# Tuning an antibody Fv against ribosomal protein bL17

The target was bL17, a protein of the bacterial large ribosomal subunit, from an unclassified member of the Elusimicrobiota. The site was a mostly helical patch mixing hydrophobic and basic side chains.

Target sequence: MKNVKNRKIGRETQHRFSTLRSLSTALIENESIKTTLPKAKELVKYASKIITKAKKGGLANRRLVLRDIKSSLAISKLFGPLSERFKDRPGGYTRIYKLGRRVSDGSEMAIVKLVE

Starting Fv: VH: EVQLQESGPSLVKPSQTLSLTCSVTGDSITKRGWSWIRKFPGNKLEYMGYIDYSGNTEYHPSLKSRISITRDTSKNQHYLQLSSVTTEDTATYYCANDDLEYWGEGTLVTVSA VL: DIVLTQSPATLSVTPGDSVSLSCRASQSILSFLHWYQQKSHESPRLLIKYANNRESGIPSRFSGSGSGTDFTLSINSVETEDFGMYFCQQSYADTDTFGGGTKLEIK

Co-folded model of the target and the binder:
Amino acid sequence: MKNVKNRKIGRETQHRFSTLRSLSTALIENESIKTTLPKAKELVKYASKIITKAKKGGLANRRLVLRDIKSSLAISKLFGPLSERFKDRPGGYTRIYKLGRRVSDGSEMAIVKLVE
Amino acid sequence: EVQLQESGPSLVKPSQTLSLTCSVTGDSITKRGWSWIRKFPGNKLEYMGYIDYSGNTEYHPSLKSRISITRDTSKNQHYLQLSSVTTEDTATYYCANDDLEYWGEGTLVTVSA
Amino acid sequence: DIVLTQSPATLSVTPGDSVSLSCRASQSILSFLHWYQQKSHESPRLLIKYANNRESGIPSRFSGSGSGTDFTLSINSVETEDFGMYFCQQSYADTDTFGGGTKLEIK
């Protein structure tokens, strides 16, 4: 939501963004990550914005990506091979594969992968 | 296909204002940011500052009191002005995009009495 | 400012030799390190971006490596057209900075 970015957000929302930044970094580094289905759906949206900014380039987009990504490997991949891989793709950089429920707590699990 | 070309005087007297033009072809200057860089005698490169796609500027702190970067979107040009020059401002001046991927040919400006 | 220290200052080689040029940053810049070549009377040419990504049109004999504070540009089997100046540049901080350069010259 647009207003979430323009307002001081609560501690719970900041924690969710911290989690999404960590998941996005791991997704970019490994091109695959396992998480709960609700987090996978959020991750797809969040990571898509980061990938789109990296493709556009320029100082403004570098600054925005750096807010979210603090990994040397992820930065190099994002602005190099991933930008090249997705240069002609307008979106849809990821795919969710549902894995069923986790035994311990019944959570619906999924894998998120970057598309080829 | 993006091409940049610097133009302006090659000789400027101390205390005057150095004024350079960067002409851009092959893309609109409103689609990205643009930078000025200079190379001193002795091969030292200095990033001077930039103007972003919205027209906002940022300058190297050591130059902030003397530098102005502007643009004219109708002419697809951006400009460098450096006031109160001294002989220490003698350098080859380059314009480039903000990612420093495309560079102009450069223009030597000598500051001499 | 982030200081980039390039070494060696000058590297004299024979065509066919393989060489490595060093760039060291005064603090971590992640992978925001780029390499440029500048030949006599030419403008700088981007070779490698974001530590290890070769720019389109750059020969495969050029490669980059490193992250954080230590970065290397490697040229495998130097050709006569490769002689000139090599600069590193960081784009991590708001104020970009350049290294002092390495001159690659014929022995």
């Amino acid at each position: 939501m647009k207003n979430v970015k323009n307002r001081k957000i609560g501690r719970e929302t900041q924690h969710r963004f911290s989690t999404l930044r960590s998941l996005s970094t791991a997704l970019i580094e490994n091109e695959s990550i396992k998480t709960t289905l609700p987090k996978a759906k959020e991750l797809v949206k969040y990571a898509s914005k980061i990938i789109t900014k990296a493709k556009k380039g320029g100082l403004a987009n570098r600054r925005l990506v750096l807010r979210d990504i603090k990994s040397s490997l992820a930065i190099s991949k994002l602005f190099g091979p991933l930008s090249e891989r997705f240069k002609d793709r307008p979106g849809g950089y990821t795919r969710i594969y549902k894995l069923g429920r986790r035994v311990s707590d019944g959570s619906e699990m999924a894998i998120v992968k970057l598309v080829e | 296909e993006v091409q940049l070309q610097e133009s302006g005087p090659s000789l400027v007297k101390p205390s005057q204002t150095l004024s350079l033009t960067c002409s851009v072809t092959g893309d609109s200057i409103t689609k990205r940011g643009w930078s000025w860089i200079r190379k001193f005698p002795g091969n030292k490169l200095e990033y001077m500052g930039y103007i972003d796609y919205s027209g906002n500027t940022e300058y190297h702190p050591s130059l902030k009191s003397r530098i102005s970067i502007t643009r004219d979107t109708s002419k697809n040009q951006h400009y460098l002005q450096l006031s109160s020059v001294t002989t220490e401002d003698t350098a080859t001046y380059y314009c480039a995009n903000d990612d420093l991927e495309y560079w102009g040919e450069g223009t030597l400006v000598t500051v001499s009495a | 400012d982030i200081v980039l220290t390039q070494s060696p200052a000058t590297l004299s080689v024979t065509p066919g030799d393989s060489v490595s040029l060093s760039c060291r940053a005064s603090q971590s810049i992640l992978s925001f390190l780029h390499w440029y070549q500048q030949k006599s009377h030419e403008s700088p040419r981007l070779l490698i971006k974001y530590a290890n990504n070769r720019e389109s049109g750059i020969p495969s004999r050029f490669s980059g490596s490193g992250s954080g504070t230590d970065f290397t540009l490697s040229i495998n089997s130097v050709e006569t057209e490769d002689f000139g100046m090599y600069f590193c540049q960081q784009s991590y901080a708001d104020t970009d900075t350049f290294g002092g350069g390495t001159k690659l010259e014929i022995k």

Every structure and binding outcome here came from computation, with nothing measured. Binder residues carry H: or L: for the heavy or light chain, and target residues have no prefix. Numbering is sequential along each chain, with no antibody scheme.

At the start, the heavy chain met G58, L59, R62 and R63. The light chain shared both arginines and covered L66, K70 and the helix from S72 to G80. Each variant was built on the incumbent, the best design up to that point, and compared with it.

## The light chain along the S72 helix

The first variant combined D to E at position H:52 with S to A at position L:31, and predicted binding was stronger. In CDR-L1, L:A31 still lay against S72, I75 and S76. The serine's hydrogen bond to the S72 backbone disappeared, but the backbone of L:L30 gained one to S72, which may have compensated. The longer H:E52 just reached A60. Both swaps entered the incumbent, their separate contributions unknown.

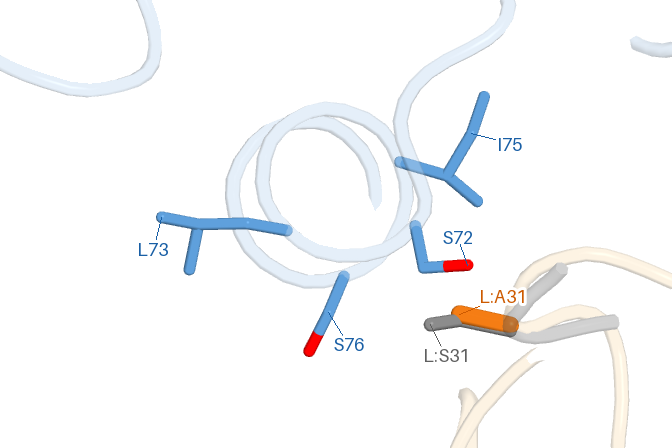
S to A at position L:31, with the old side chain gray, the new one orange, and target residues S72, L73, I75 and S76 blue. These views use one predicted model apiece and draw its polar contacts as dashes; the text follows the consensus of the predictions, so the two can differ.

Pairing Y to M at position H:53 with A to H at position L:31 made the modelled interaction much weaker. The Fv could no longer be placed reliably on the target. H:Y53 had only grazed N61, whereas L:A31 had sat directly against the helix, so crowding by the histidine ring was a plausible but unproven cause.

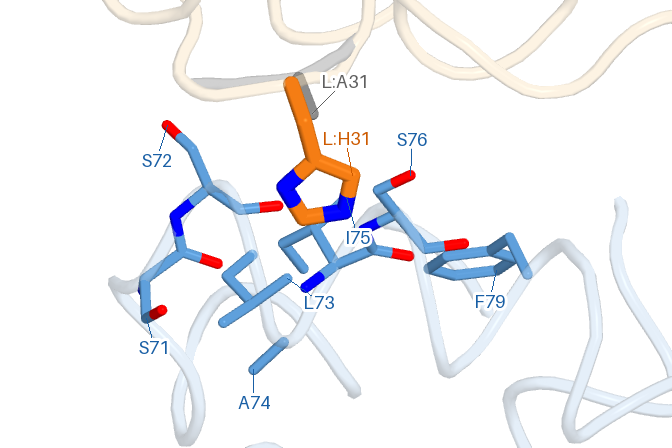
A to H at position L:31, with the variant overlaid on the earlier design's pose near S72, I75, S76 and F79.

With Y to V at position L:50 and D to E at position L:94, computed binding went down sharply. L:V50 kept the backbone hydrogen bond to S76 and the contact with F79, but lacked the tyrosine's contact with I75. L:E94 still rested against R63 but lost the salt bridge, a reminder that keeping a charge need not preserve its geometry. Either loss could have mattered.

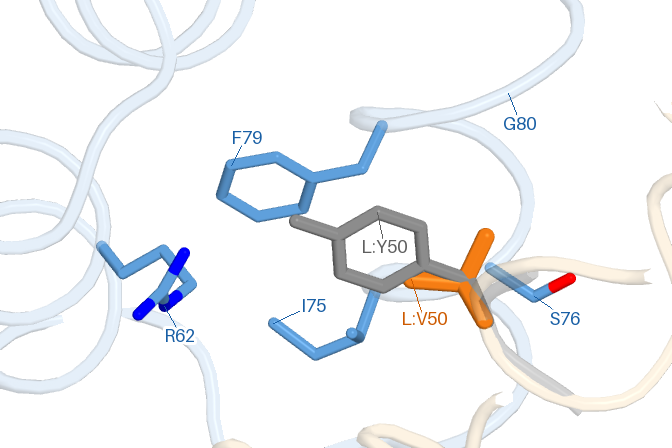
Y to V at position L:50, beside R62, I75, S76 and F79.

## Around R62 and R63

Swapping E to S at position H:58 and D to T at position H:99 left predicted binding about the same, so the incumbent stayed. The salt bridges from H:E58 to R63 and from H:D99 to R62 both vanished. However, H:T99 nestled against G58, L59 and R62, and hydrogen bonds appeared from H:Y50 to R63 and from L:H34 to R62. The arginines apparently accepted other polar partners.

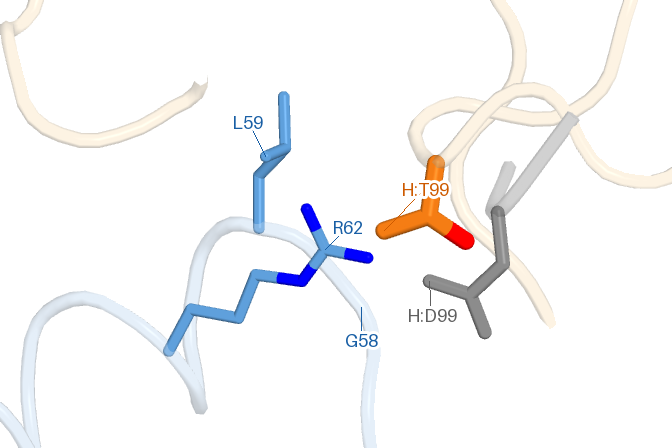
D to T at position H:99, beside G58, L59 and R62.

The next variant carried Y to R at position H:50, L to V at position L:30, N to F at position L:53 and S to Y at position L:91. Its modelled interaction was far weaker. H:R50 still touched L59 but brought a positive charge near R62, which L:Y91 now also leaned against. L:V30 contacted S72 and I75, giving up the leucine's K70 contact and backbone bond to S72. L:F53 lay over G80 and P81, and both it and L:N52 lacked the earlier hydrogen bonds to S76. Repulsion and lost polar contacts may both have contributed.

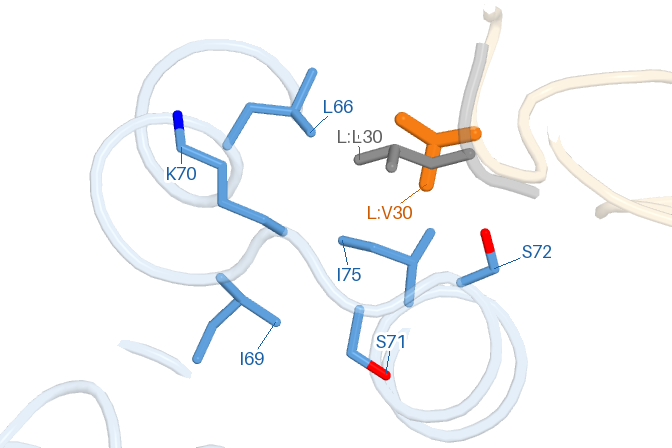
L to V at position L:30, near L66, K70, S72 and I75.

After D to S at position H:98 and F to M at position L:32, computed binding went down. The contacts did not explain why: H:98 stayed marginal, L:M32 met the same R62, L66 and I75, and L:D96 even gained a salt bridge to R62. Perhaps a rigid ring suited that surface better than a flexible chain.

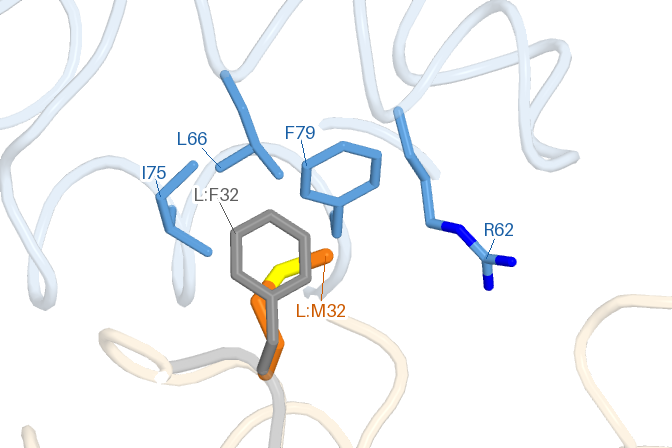
F to M at position L:32, among R62, L66, I75 and F79.

## CDR-L2 and CDR-H2 at opposite edges

Another variant joined N to L at positions L:52 and L:53 with S to Q at position L:91 and D to Y at position L:94. Predicted binding was much weaker. Leucine side chains cannot hydrogen-bond, and both asparagines' bonds to S76 were lost, with L:L53 resting on P81. L:Y94 only brushed R63, where the aspartate had formed a salt bridge. New hydrogen bonds from L:Q91 to R62 and H:Y50 to R63 evidently fell short of compensating.

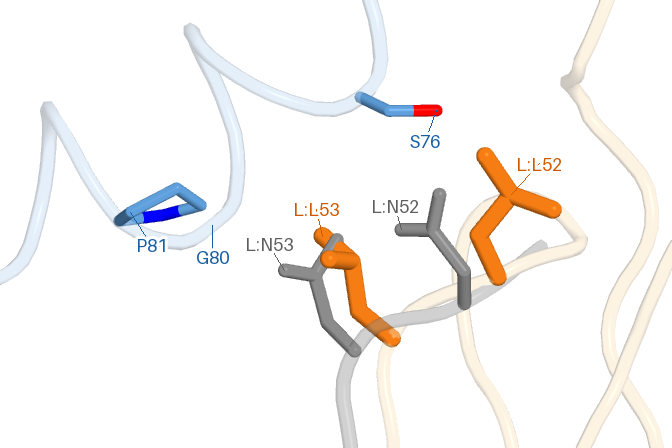
N to L at positions L:52 and L:53, near S76, G80 and P81.

With N to V at position L:52 and T to I at position L:95, the modelled interaction got stronger, and both swaps were carried forward. Local contacts offered little explanation. L:V52 lost the hydrogen bond to S76, L:N53 gave up one of its own to that serine, and L:95 stayed off the target. Across the interface, however, R63 gained a salt bridge from H:E52 and a hydrogen bond from H:Y50, suggesting that the Fv had settled a little differently.

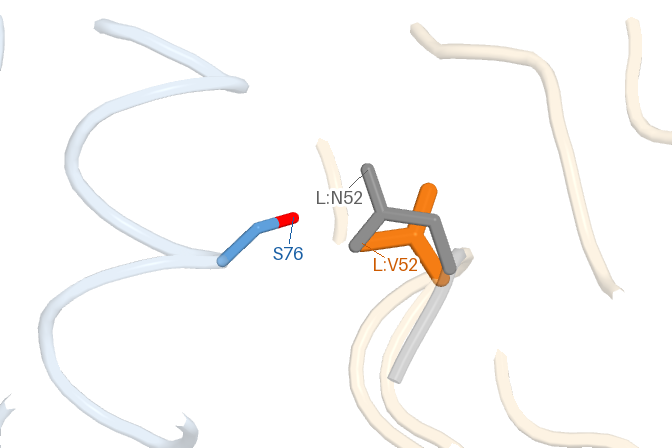
N to V at position L:52, next to S76.

Computed binding held roughly level after N to K at position H:56 and E to V at position L:55, and neither was kept. The original residues had made no lasting contact, nor did L:V55. H:K56 put a positive charge near R63 with no evident net cost, possibly because a peripheral lysine has room to move.

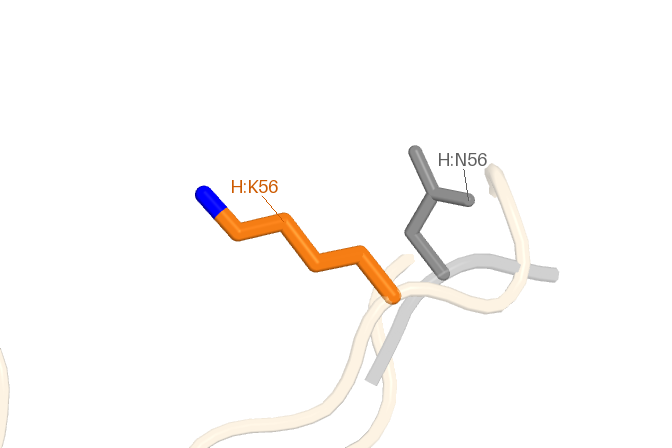
N to K at position H:56, with no target residue close enough to draw.

## CDR-L1 and the surrounding loops

Combining L to D at position L:30 with A to G at position L:31 sent computed binding far down, leaving no dependable model of the complex. L:L30 had lain against K70 and bonded to S72 through its backbone, while L:A31 had touched S72 and I75. An aspartate near K70 might look attractive, but these swaps removed nonpolar surface, and glycine may also have loosened the loop.

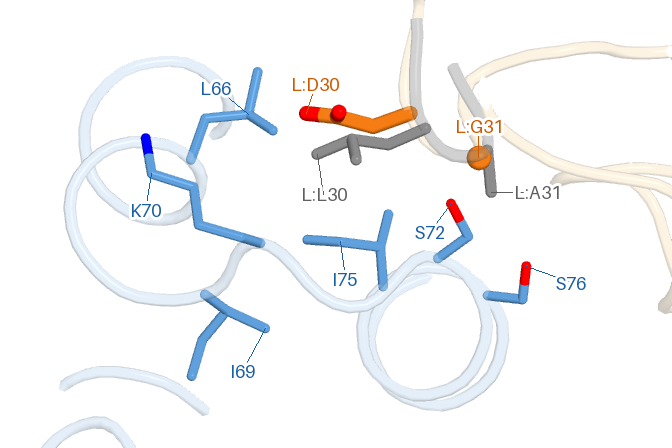
L to D at position L:30 and A to G at position L:31, near L66, K70, S72 and I75.

A variant with G to L at position H:55 and A to T at position L:93 showed essentially unchanged predicted binding and was set aside. Neither position engaged the target before or after. L:S91 slipped away from R62 without an apparent penalty.

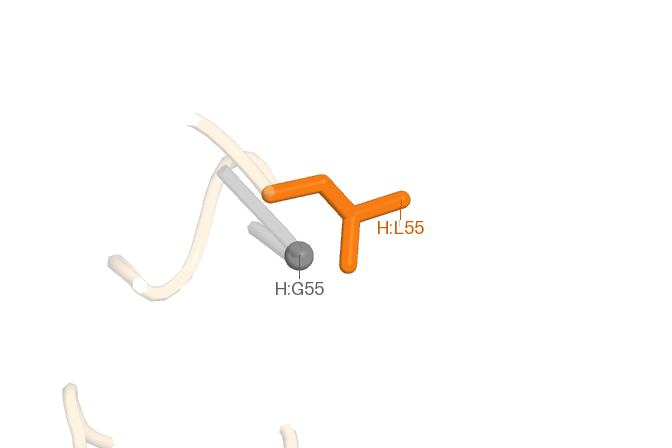
G to L at position H:55, with no target residue within drawing range.

When R to M at position H:32 accompanied F to Y at position L:32, the modelled interaction got weaker. H:M32 lost the arginine's faint touch on G58, while L:Y32 kept the contacts with R62, L66 and I75, so the cause was unclear. Partly burying a hydroxyl can be costly, but the heavy-chain swap could also have been responsible.

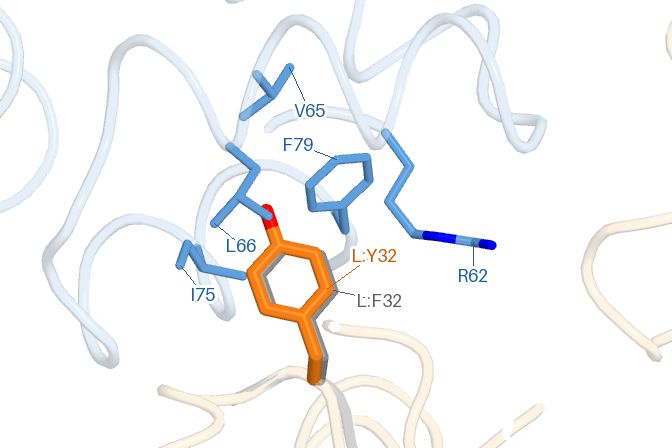
F to Y at position L:32, among R62, V65, L66, I75 and F79.

Next came Y to S at position H:53, E to P at position H:58, D to K at position H:99 and L to Y at position L:30. Computed binding went down steeply. L:Y30 spread over L66, K70 and I75 but lacked the backbone bond to S72. All the swapped heavy-chain residues were disengaged, removing the H:99 links to G58 and R62, and R63 lost its bonds to H:58, H:Y50 and H:E52. Since threonine had been tolerated at H:99, reversing the charge beside R62 was a reasonable suspect, as was backbone strain from proline.

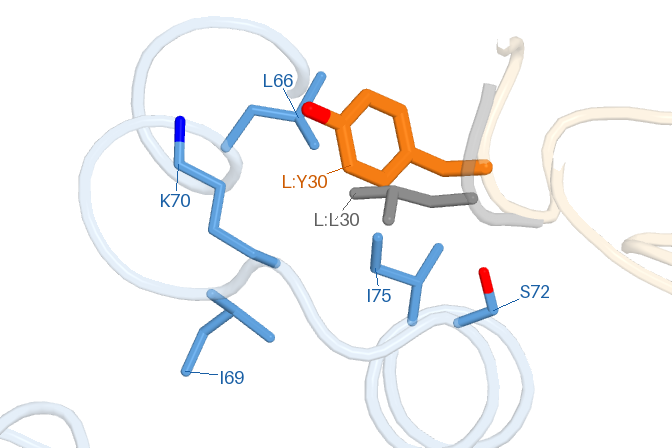
L to Y at position L:30, near L66, K70, S72 and I75.

## Where CDR-L3 meets the heavy chain

Swapping R to L at position L:54 and Y to L at position L:92 made little difference to the modelled interaction, and the incumbent remained. L:54 was out of contact either way. L:L92 covered L66 as the tyrosine had, suggesting that this contact did not require a ring.

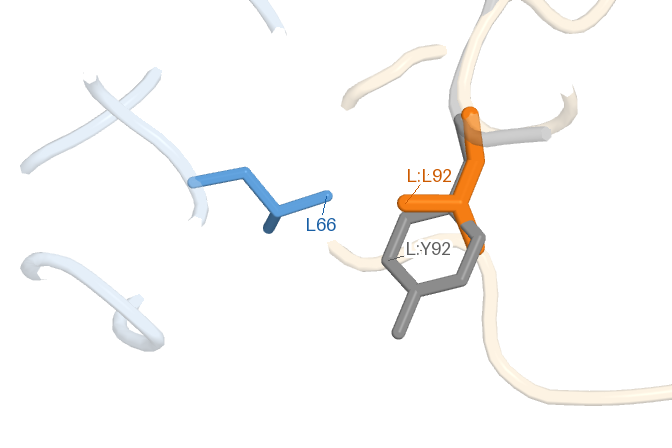
Y to L at position L:92, next to L66.

Together, K to S at position H:31, E to G at position H:58, A to T at position L:93 and D to A at position L:96 made predicted binding stronger, and all were kept. None of the new residues held onto the target. R63 lost its H:E58 salt bridge and H:Y50 hydrogen bond, and L:96 stopped grazing R62. The gains lay elsewhere: H:Y53 settled against A60, L:D94 against L59, and the H:D98 backbone bonded to R62. Smaller side chains may have allowed a closer fit, though no single swap could be credited.

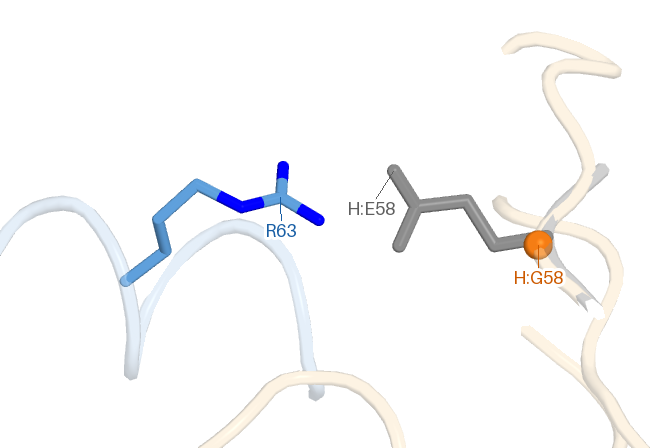
E to G at position H:58, next to R63.

## The whole interface

That variant was the best overall, with a confidently modelled interface and far stronger predicted binding than the start.

Final Fv: VH: EVQLQESGPSLVKPSQTLSLTCSVTGDSITSRGWSWIRKFPGNKLEYMGYIEYSGNTGYHPSLKSRISITRDTSKNQHYLQLSSVTTEDTATYYCANDDLEYWGEGTLVTVSA VL: DIVLTQSPATLSVTPGDSVSLSCRASQSILAFLHWYQQKSHESPRLLIKYAVNRESGIPSRFSGSGSGTDFTLSINSVETEDFGMYFCQQSYTDIATFGGGTKLEIK

It carried H:S31, H:E52, H:G58, L:A31, L:V52, L:T93, L:I95 and L:A96.

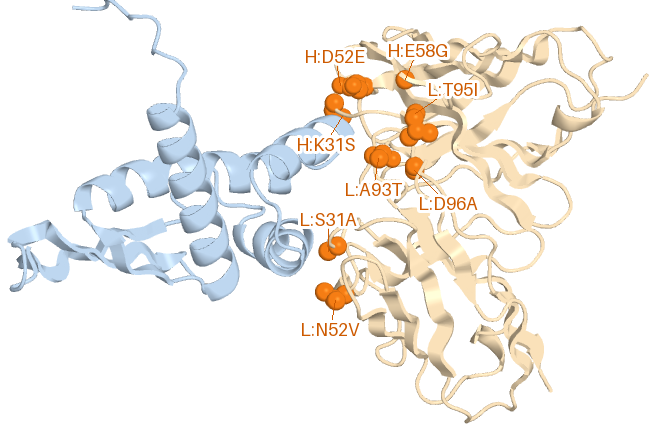
The final complex, with the target pale blue, the binder pale orange, and side chains that differ from the start as orange spheres.

Because swaps always came in groups, preferences at single positions remained inferences. The predictions favored aromatic rings at L:F32 and L:Y50 over the surface formed by R62, L66, I75 and F79. Beside them, they favored leucine at L:30 against K70, a small alanine at L:31 against the helix, and polar L:N53 bonding to the S76 backbone. Either tyrosine or leucine served at L:92.

Around the arginines, they favored well-placed acids over simply more acids: H:D99 for R62, and H:E52 and L:D94 for R63, with H:D98 and H:Y50 holding L59. The changes to avoid, going by the variants with weaker predicted binding, were positive charge at H:50 or H:99, histidine or glycine at L:31, hydrophobic residues at L:53, and the replacements tried for L:L30, L:F32, L:Y50 and L:D94, even the conservative ones.